The starting design was a 67-residue helical minibinder set against a type III secretion system chaperone from the Vibrio harveyi group. All structures and binding outcomes described here were computed, not measured.

Target sequence: MSHEKIKSLVIQLPNLMDVEYIDQARSNDIWSIVNNSDNEITIQYLQQKNEILVSINNDVQFDALSLDNCQLLLQFNFIYKDTGGAHFSISPEDNSVHLQLGFTADLSLVELVKIIDSLTDLKYNWSRLLVENNEPLNKEETKLPGSIILC

Starting design: SERERRIRRRLFQAFLKHALMMGNEELLDRLVERYGDDPELLEDVRRYARRHPEYAPRLERMARRFR

The binder's first helix supplied most of the interface. Its Arg3 and Arg6 formed salt bridges with target Asp68, while its Ile7, Leu11, Ala14, Phe15 and His18 lay along a largely nonpolar target surface that included Leu72, Phe76, Ile79, Tyr80, Leu122 and Trp126. The second helix reached target Ile79 and Thr83.

## Mutant 1

The changes were I7E, H18L, M21S and R30F. Binder Ile7 had rested against target Asp68, Gln71 and Leu72, and His18 had hydrogen-bonded to target Tyr80. Binder Met21 had grazed target Asp121, and Arg30 had met target Thr83.

By the model, this mutant was less likely to bind than the start. It could not be placed reliably, though repulsion between binder Glu7 and target Asp68 was one plausible cause.

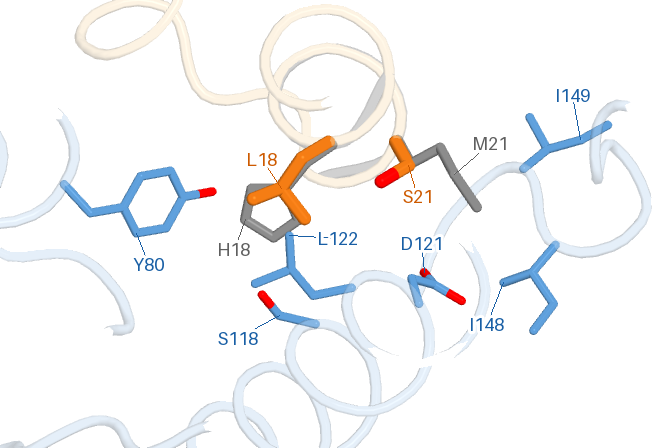
H18L and M21S are overlaid on the earlier pose, with old side chains gray, new ones orange and target residues, including Tyr80, Asp121 and Leu122, blue. Throughout, dashed lines are the polar contacts of just the one model drawn; the text follows the consensus of the predictions, so the two can differ.

## Mutant 2

L11V shortened a side chain that had touched target Leu72, Gln75, Phe76, Ile79 and Trp126, and M22S shortened one lying against target Ser118. The pair was expected to reduce affinity. No dependable pose emerged; lost nonpolar surface may have mattered, but neither change could be blamed individually.

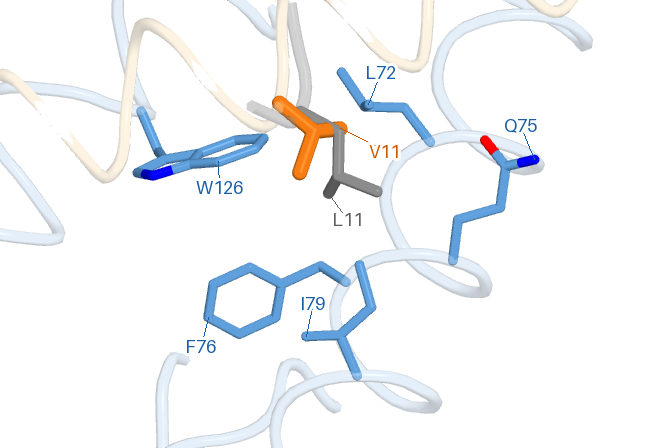
L11V is shown among target Leu72, Gln75, Phe76, Ile79 and Trp126.

## Mutant 3

R10Y replaced an arginine beside target Glu132 and Asn133, while A14E replaced an alanine against target Trp126. Together they were predicted to destabilize the complex. The resulting geometry was uncertain, but a larger, charged residue may have fitted poorly against the tryptophan ring.

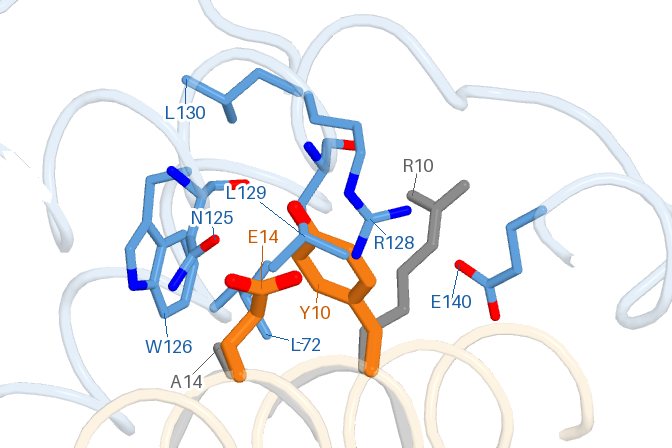
R10Y and A14E are superimposed on the earlier pose near target Leu72, Trp126 and Leu129.

## Mutant 4

K17L removed a positive charge close to target Arg128, and R34H altered a residue that had leaned on target Ile79. The combination was expected to hurt. Relieving charge repulsion would ordinarily be favorable, and without a trustworthy pose the contacts offered no explanation.

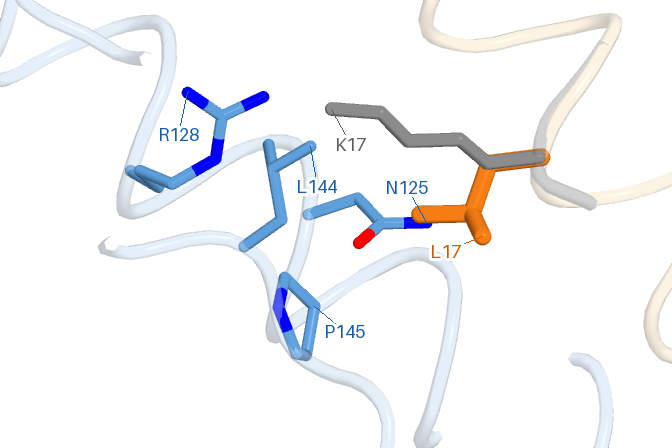
K17L is drawn on the earlier pose beside target Asn125 and Arg128.

## Mutant 5

I7E was paired with A14I. Binder Ile7 had contacted target Asp68, Gln71 and Leu72, and binder Ala14 had faced target Trp126. Predicted affinity fell, and the model found no convincing placement. An acid near target Asp68 or crowding against the tryptophan could have been responsible.

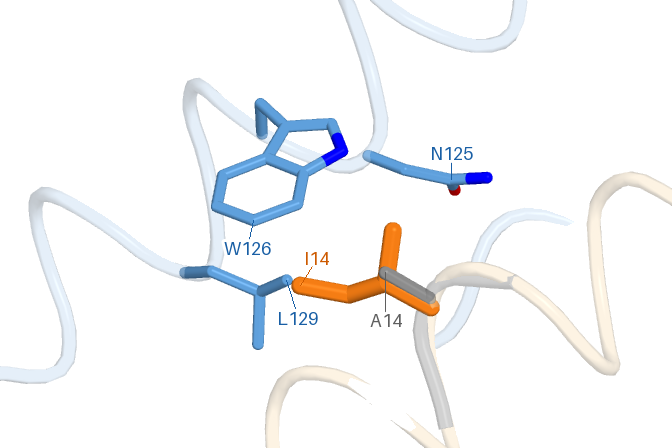
A14I is overlaid on the earlier pose with target Asn125, Trp126 and Leu129.

## Mutant 6

This mutant combined R6L, R9H, E26I and L27K. Binder Arg6 had paired with target Asp68 and Leu27 had brushed target Tyr80, whereas binder Arg9 and Glu26 had no consistent partners. The model rated it less likely to bind. Its pose was unresolved, but the loss of a salt bridge was a possible cost.

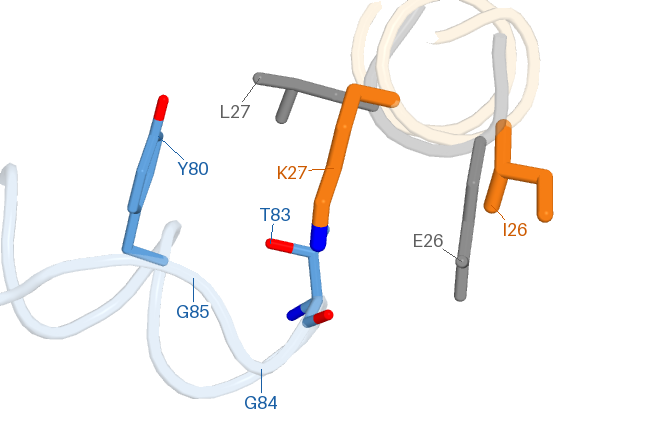
L27K and E26I appear on the earlier pose near target Tyr80, Thr83 and Gly84.

## Mutant 7

R10L and K17F put nonpolar groups where the binder's arginine had met target Glu132 and Asn133 and its lysine had approached target Arg128. These changes were expected to reduce affinity. No reliable structure resulted, although leucine may have been a poor match for the arginine's polar neighbors.

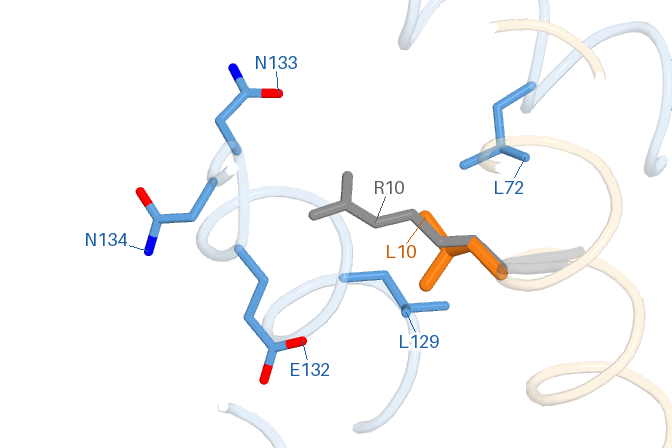
R10L is placed on the earlier pose among target Leu72, Leu129, Glu132 and Asn133.

## Mutant 8

R6P, R10W, K17I and R34W replaced basic residues that had been near target Asp68, Glu132, Arg128 and Ile79, respectively. The set was predicted to destabilize the complex. Its contacts could not be assigned, but proline could not keep the salt bridge and may also have disrupted the first helix.

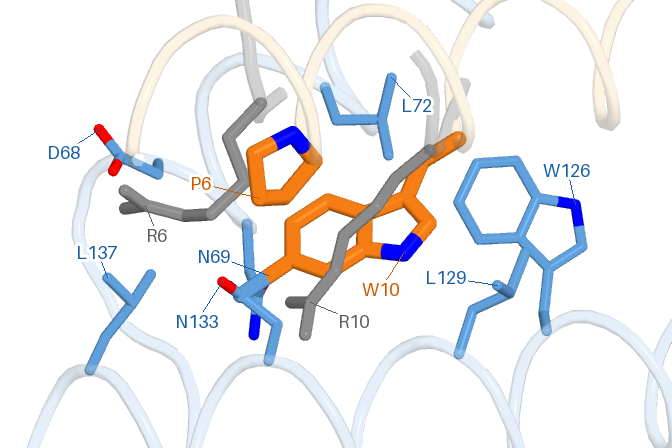
R10W and R6P are shown with target Asp68, Asn69, Leu72 and Leu129.

## Mutant 9

H18T was made alone. The histidine had hydrogen-bonded to target Tyr80 and nestled against both that ring and target Leu122. This change was expected to hurt, and it left the binder without a well-defined pose. Threonine was probably too short to replace the histidine's combination of packing and hydrogen bonding.

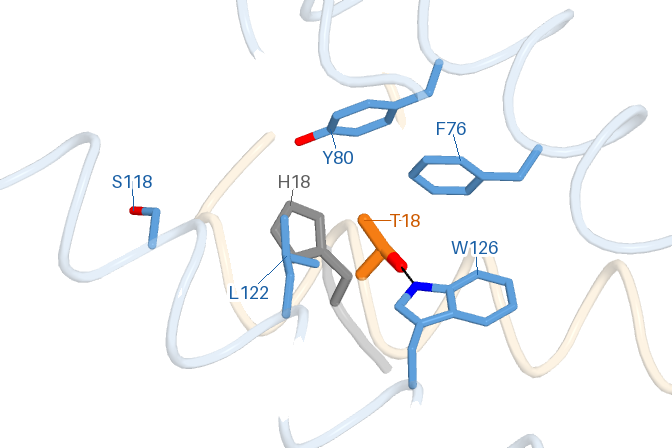
H18T is shown among target Phe76, Tyr80, Leu122 and Trp126.

## Mutant 10

R6M, R9W, Q13F and M22Y all lay in the first helix. Binder Arg6 had bridged to target Asp68 and Met22 had touched target Ser118; binder Arg9 and Gln13 had made no lasting contact.

The mutant was less likely to bind, by the model, leaving the start as the running best. Its placement was uncertain, so the missing salt bridge was only one candidate cause.

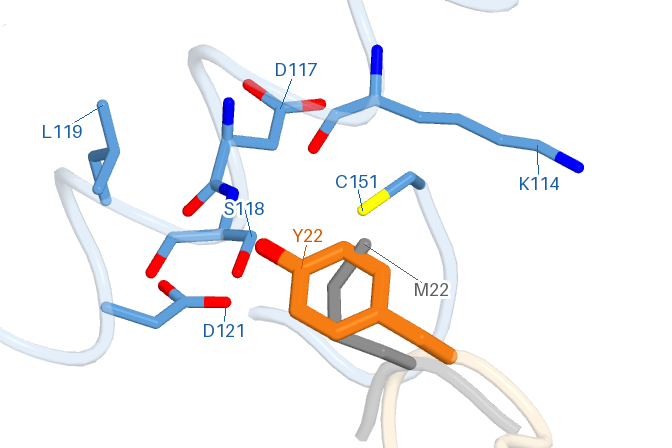
M22Y is superimposed on the earlier pose near target Asp117, Ser118 and Asp121.

## Mutant 11

F15A removed an aromatic ring that had lain against target Phe76, Ile79 and Tyr80. The change was expected to enhance affinity greatly, and this mutant became the running best.

Of those partners, binder Ala15 kept only Phe76, but the binder shifted. Its Arg10 gained a hydrogen bond to target Asn69, and its His18 reached target Phe76 and hydrogen-bonded to target Trp126. Its Lys17 no longer sat close to target Arg128. Despite its many contacts, the phenylalanine had probably held the helix away from a better fit.

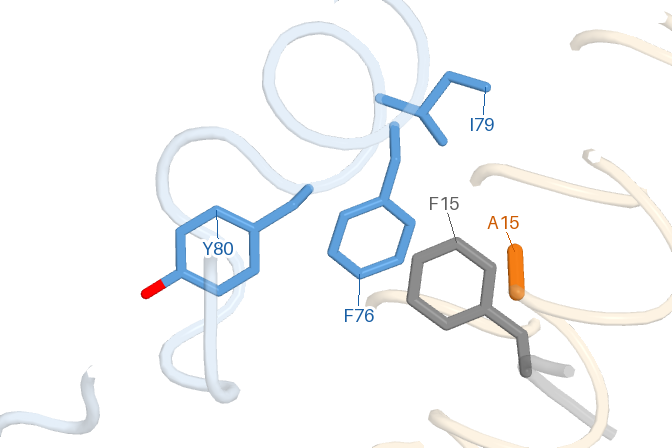
F15A is shown against target Phe76, Ile79 and Tyr80.

## Mutant 12

E26L was added to the F15A design, in which binder Glu26 rested on target Thr83. It was predicted to destabilize the complex and was dropped.

Leucine kept that contact, but the pose moved. Binder Ala15 gained packing and a backbone hydrogen bond with target Tyr80, and Lys17 met target Asp121. Meanwhile, binder Arg3 lost its hydrogen bond to target Gln71, and Arg6 and Ile7 parted from target Asp68. These losses apparently outweighed the gains.

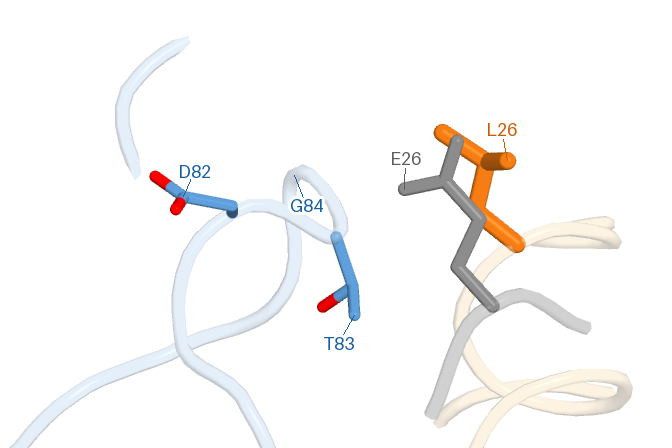
E26L is shown beside target Asp82, Thr83 and Gly84.

## Mutant 13

I7M and A14G were made together. In the running best, Ile7 had touched target Asp68 and Leu72, and Ala14 had touched target Trp126. The pair was expected to help and was carried forward.

Binder Met7 kept both partners and added target Gln71. Binder Gly14 only skimmed the tryptophan, and Arg10 lost its packing with target Leu129. Methionine's flexible reach or the room left by glycine may have improved the fit, but their effects were not separated.

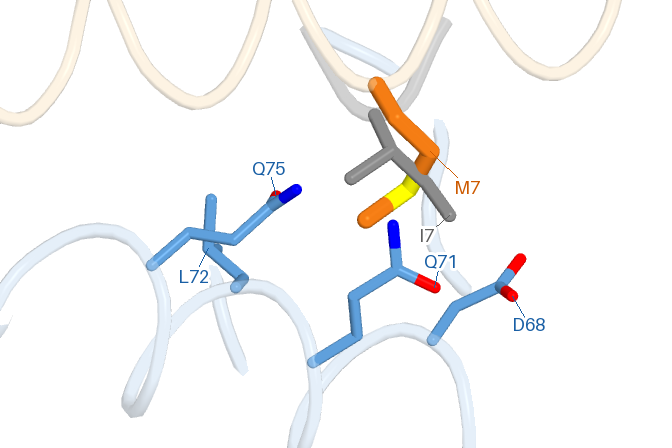
I7M is shown with target Asp68, Gln71, Leu72 and Gln75.

## Mutant 14

The changes were K17V, M22F, N24T and R65Q. Binder Lys17 had grazed target Asn125, Met22 had lain against target Leu101 and Leu122, and Asn24, in a loop, had hydrogen-bonded to target Thr83. Binder Arg65 had no regular partner. Predicted to stabilize the complex, all four entered the running best.

In a shifted pose, binder Val17 met target Asn125, Ile148 and Leu150, while Phe22 kept both leucines and added target Gly84 and Ala86. Binder Thr24 and Gln65 made no persistent contact. Binder His18 traded target Ala86 for Thr83 and Leu99, binder Arg10 regained target Leu129, and Ala15 left target Phe76. Fuller nonpolar packing at positions 17 and 22 was a likely reason, although no change was isolated.

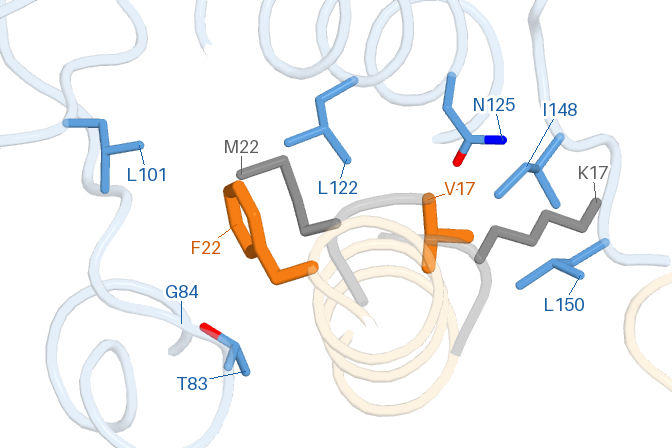
M22F and K17V are shown among target Gly84, Leu101, Leu122, Asn125, Ile148 and Leu150.

## Mutant 15

H18Y was combined with Y55I. Binder His18 had sat among target Phe76, Thr83, Leu99, Leu122 and Trp126, hydrogen-bonding to the tryptophan, and binder Tyr55 had touched target Ile148. The model made this mutant far less likely to bind, and it was discarded.

Binder Ile55 still reached target Ile148. As the pose moved, binder Tyr18 hydrogen-bonded to the backbone of target Ala86 but lacked the contacts with target Thr83, Leu99 and Trp126. Binder Phe22 and Leu27 left target Gly84, and Arg30 lost its bond to the backbone of target Lys81. The larger ring probably did not fit the histidine's pocket, though Y55I may have contributed.

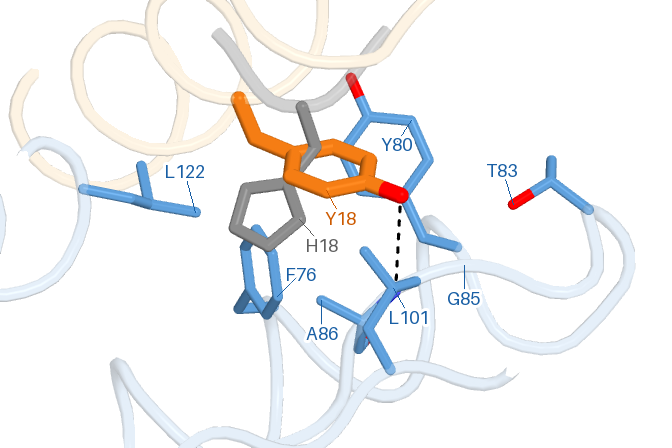
H18Y is shown with target Phe76, Tyr80, Gly85, Ala86 and Leu122.

## Mutant 16

L11V was tried alone, replacing a leucine that had spanned target Leu72, Gln75, Phe76 and Ile79. Predicted affinity was essentially unchanged, and the running best kept leucine.

Valine reached only target Leu72 and Gln75, and binder Arg10 lost its packing with target Leu129. Leucine's extra reach thus seemed dispensable here, suggesting that the result for mutant 2 reflected M22S or the earlier pose.

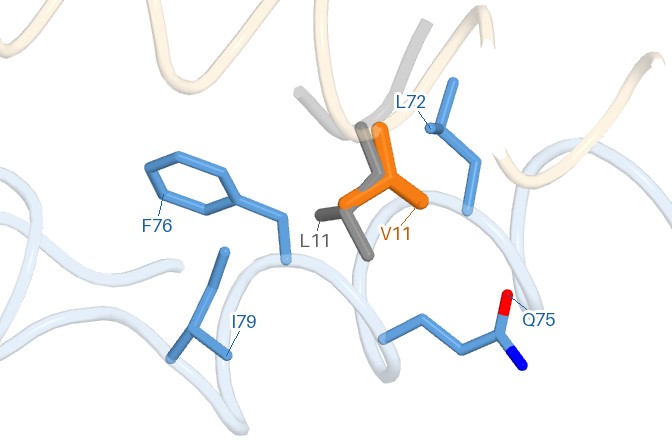
L11V is shown beside target Leu72, Gln75, Phe76 and Ile79.

## The final design

The overall best carried I7M, A14G, F15A, K17V, M22F, N24T and R65Q. Its interface was modelled with confidence, and it was predicted to be far more likely to bind than the start.

Final design: SERERRMRRRLFQGALVHALMFGTEELLDRLVERYGDDPELLEDVRRYARRHPEYAPRLERMARQFR

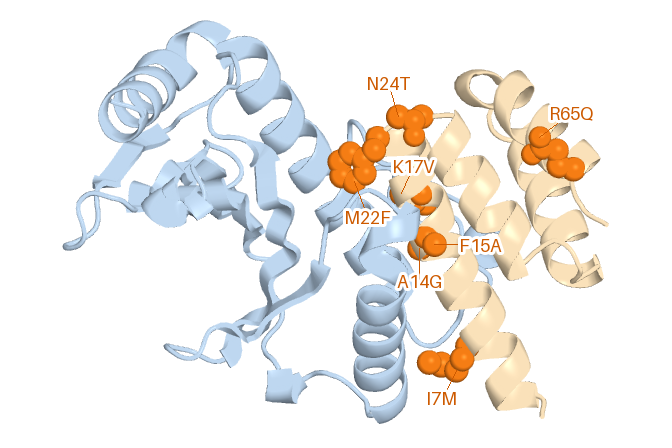
The whole final complex is shown with the target pale blue, the binder pale orange and side chains that differ from the start as orange spheres.

## What the predictions favored

The predictions favored a first helix with a basic end and a mostly nonpolar face. Binder Arg3 and Arg6 paired with target Asp68, and Arg10 hydrogen-bonded to target Asn69 and the backbone of target Leu129. Nonpolar binder residues covered target Leu72, with methionine at 7 and either leucine or valine at 11. A small residue at 15 gave the clearest predicted gain, and histidine suited 18, where it could both pack and hydrogen-bond to target Trp126. Glycine at 14, valine at 17 and phenylalanine at 22 were, like the methionine, supported only in combination.

Other parts of the binder extended the interface. Its Leu27, Arg30 and Arg34 lined the target stretch from Ile79 to Gly84, while its Arg47, Tyr48, His52 and Tyr55 held the target's tail, Ile148 to Cys151.

The predictions argued most directly against a bulky ring at binder position 15, replacing His18, and leucine at 26. More tentatively, because these changes came in groups, they disfavored an acid at 7, larger residues at 14, and giving up the arginines at 6, 10, 30 and 34.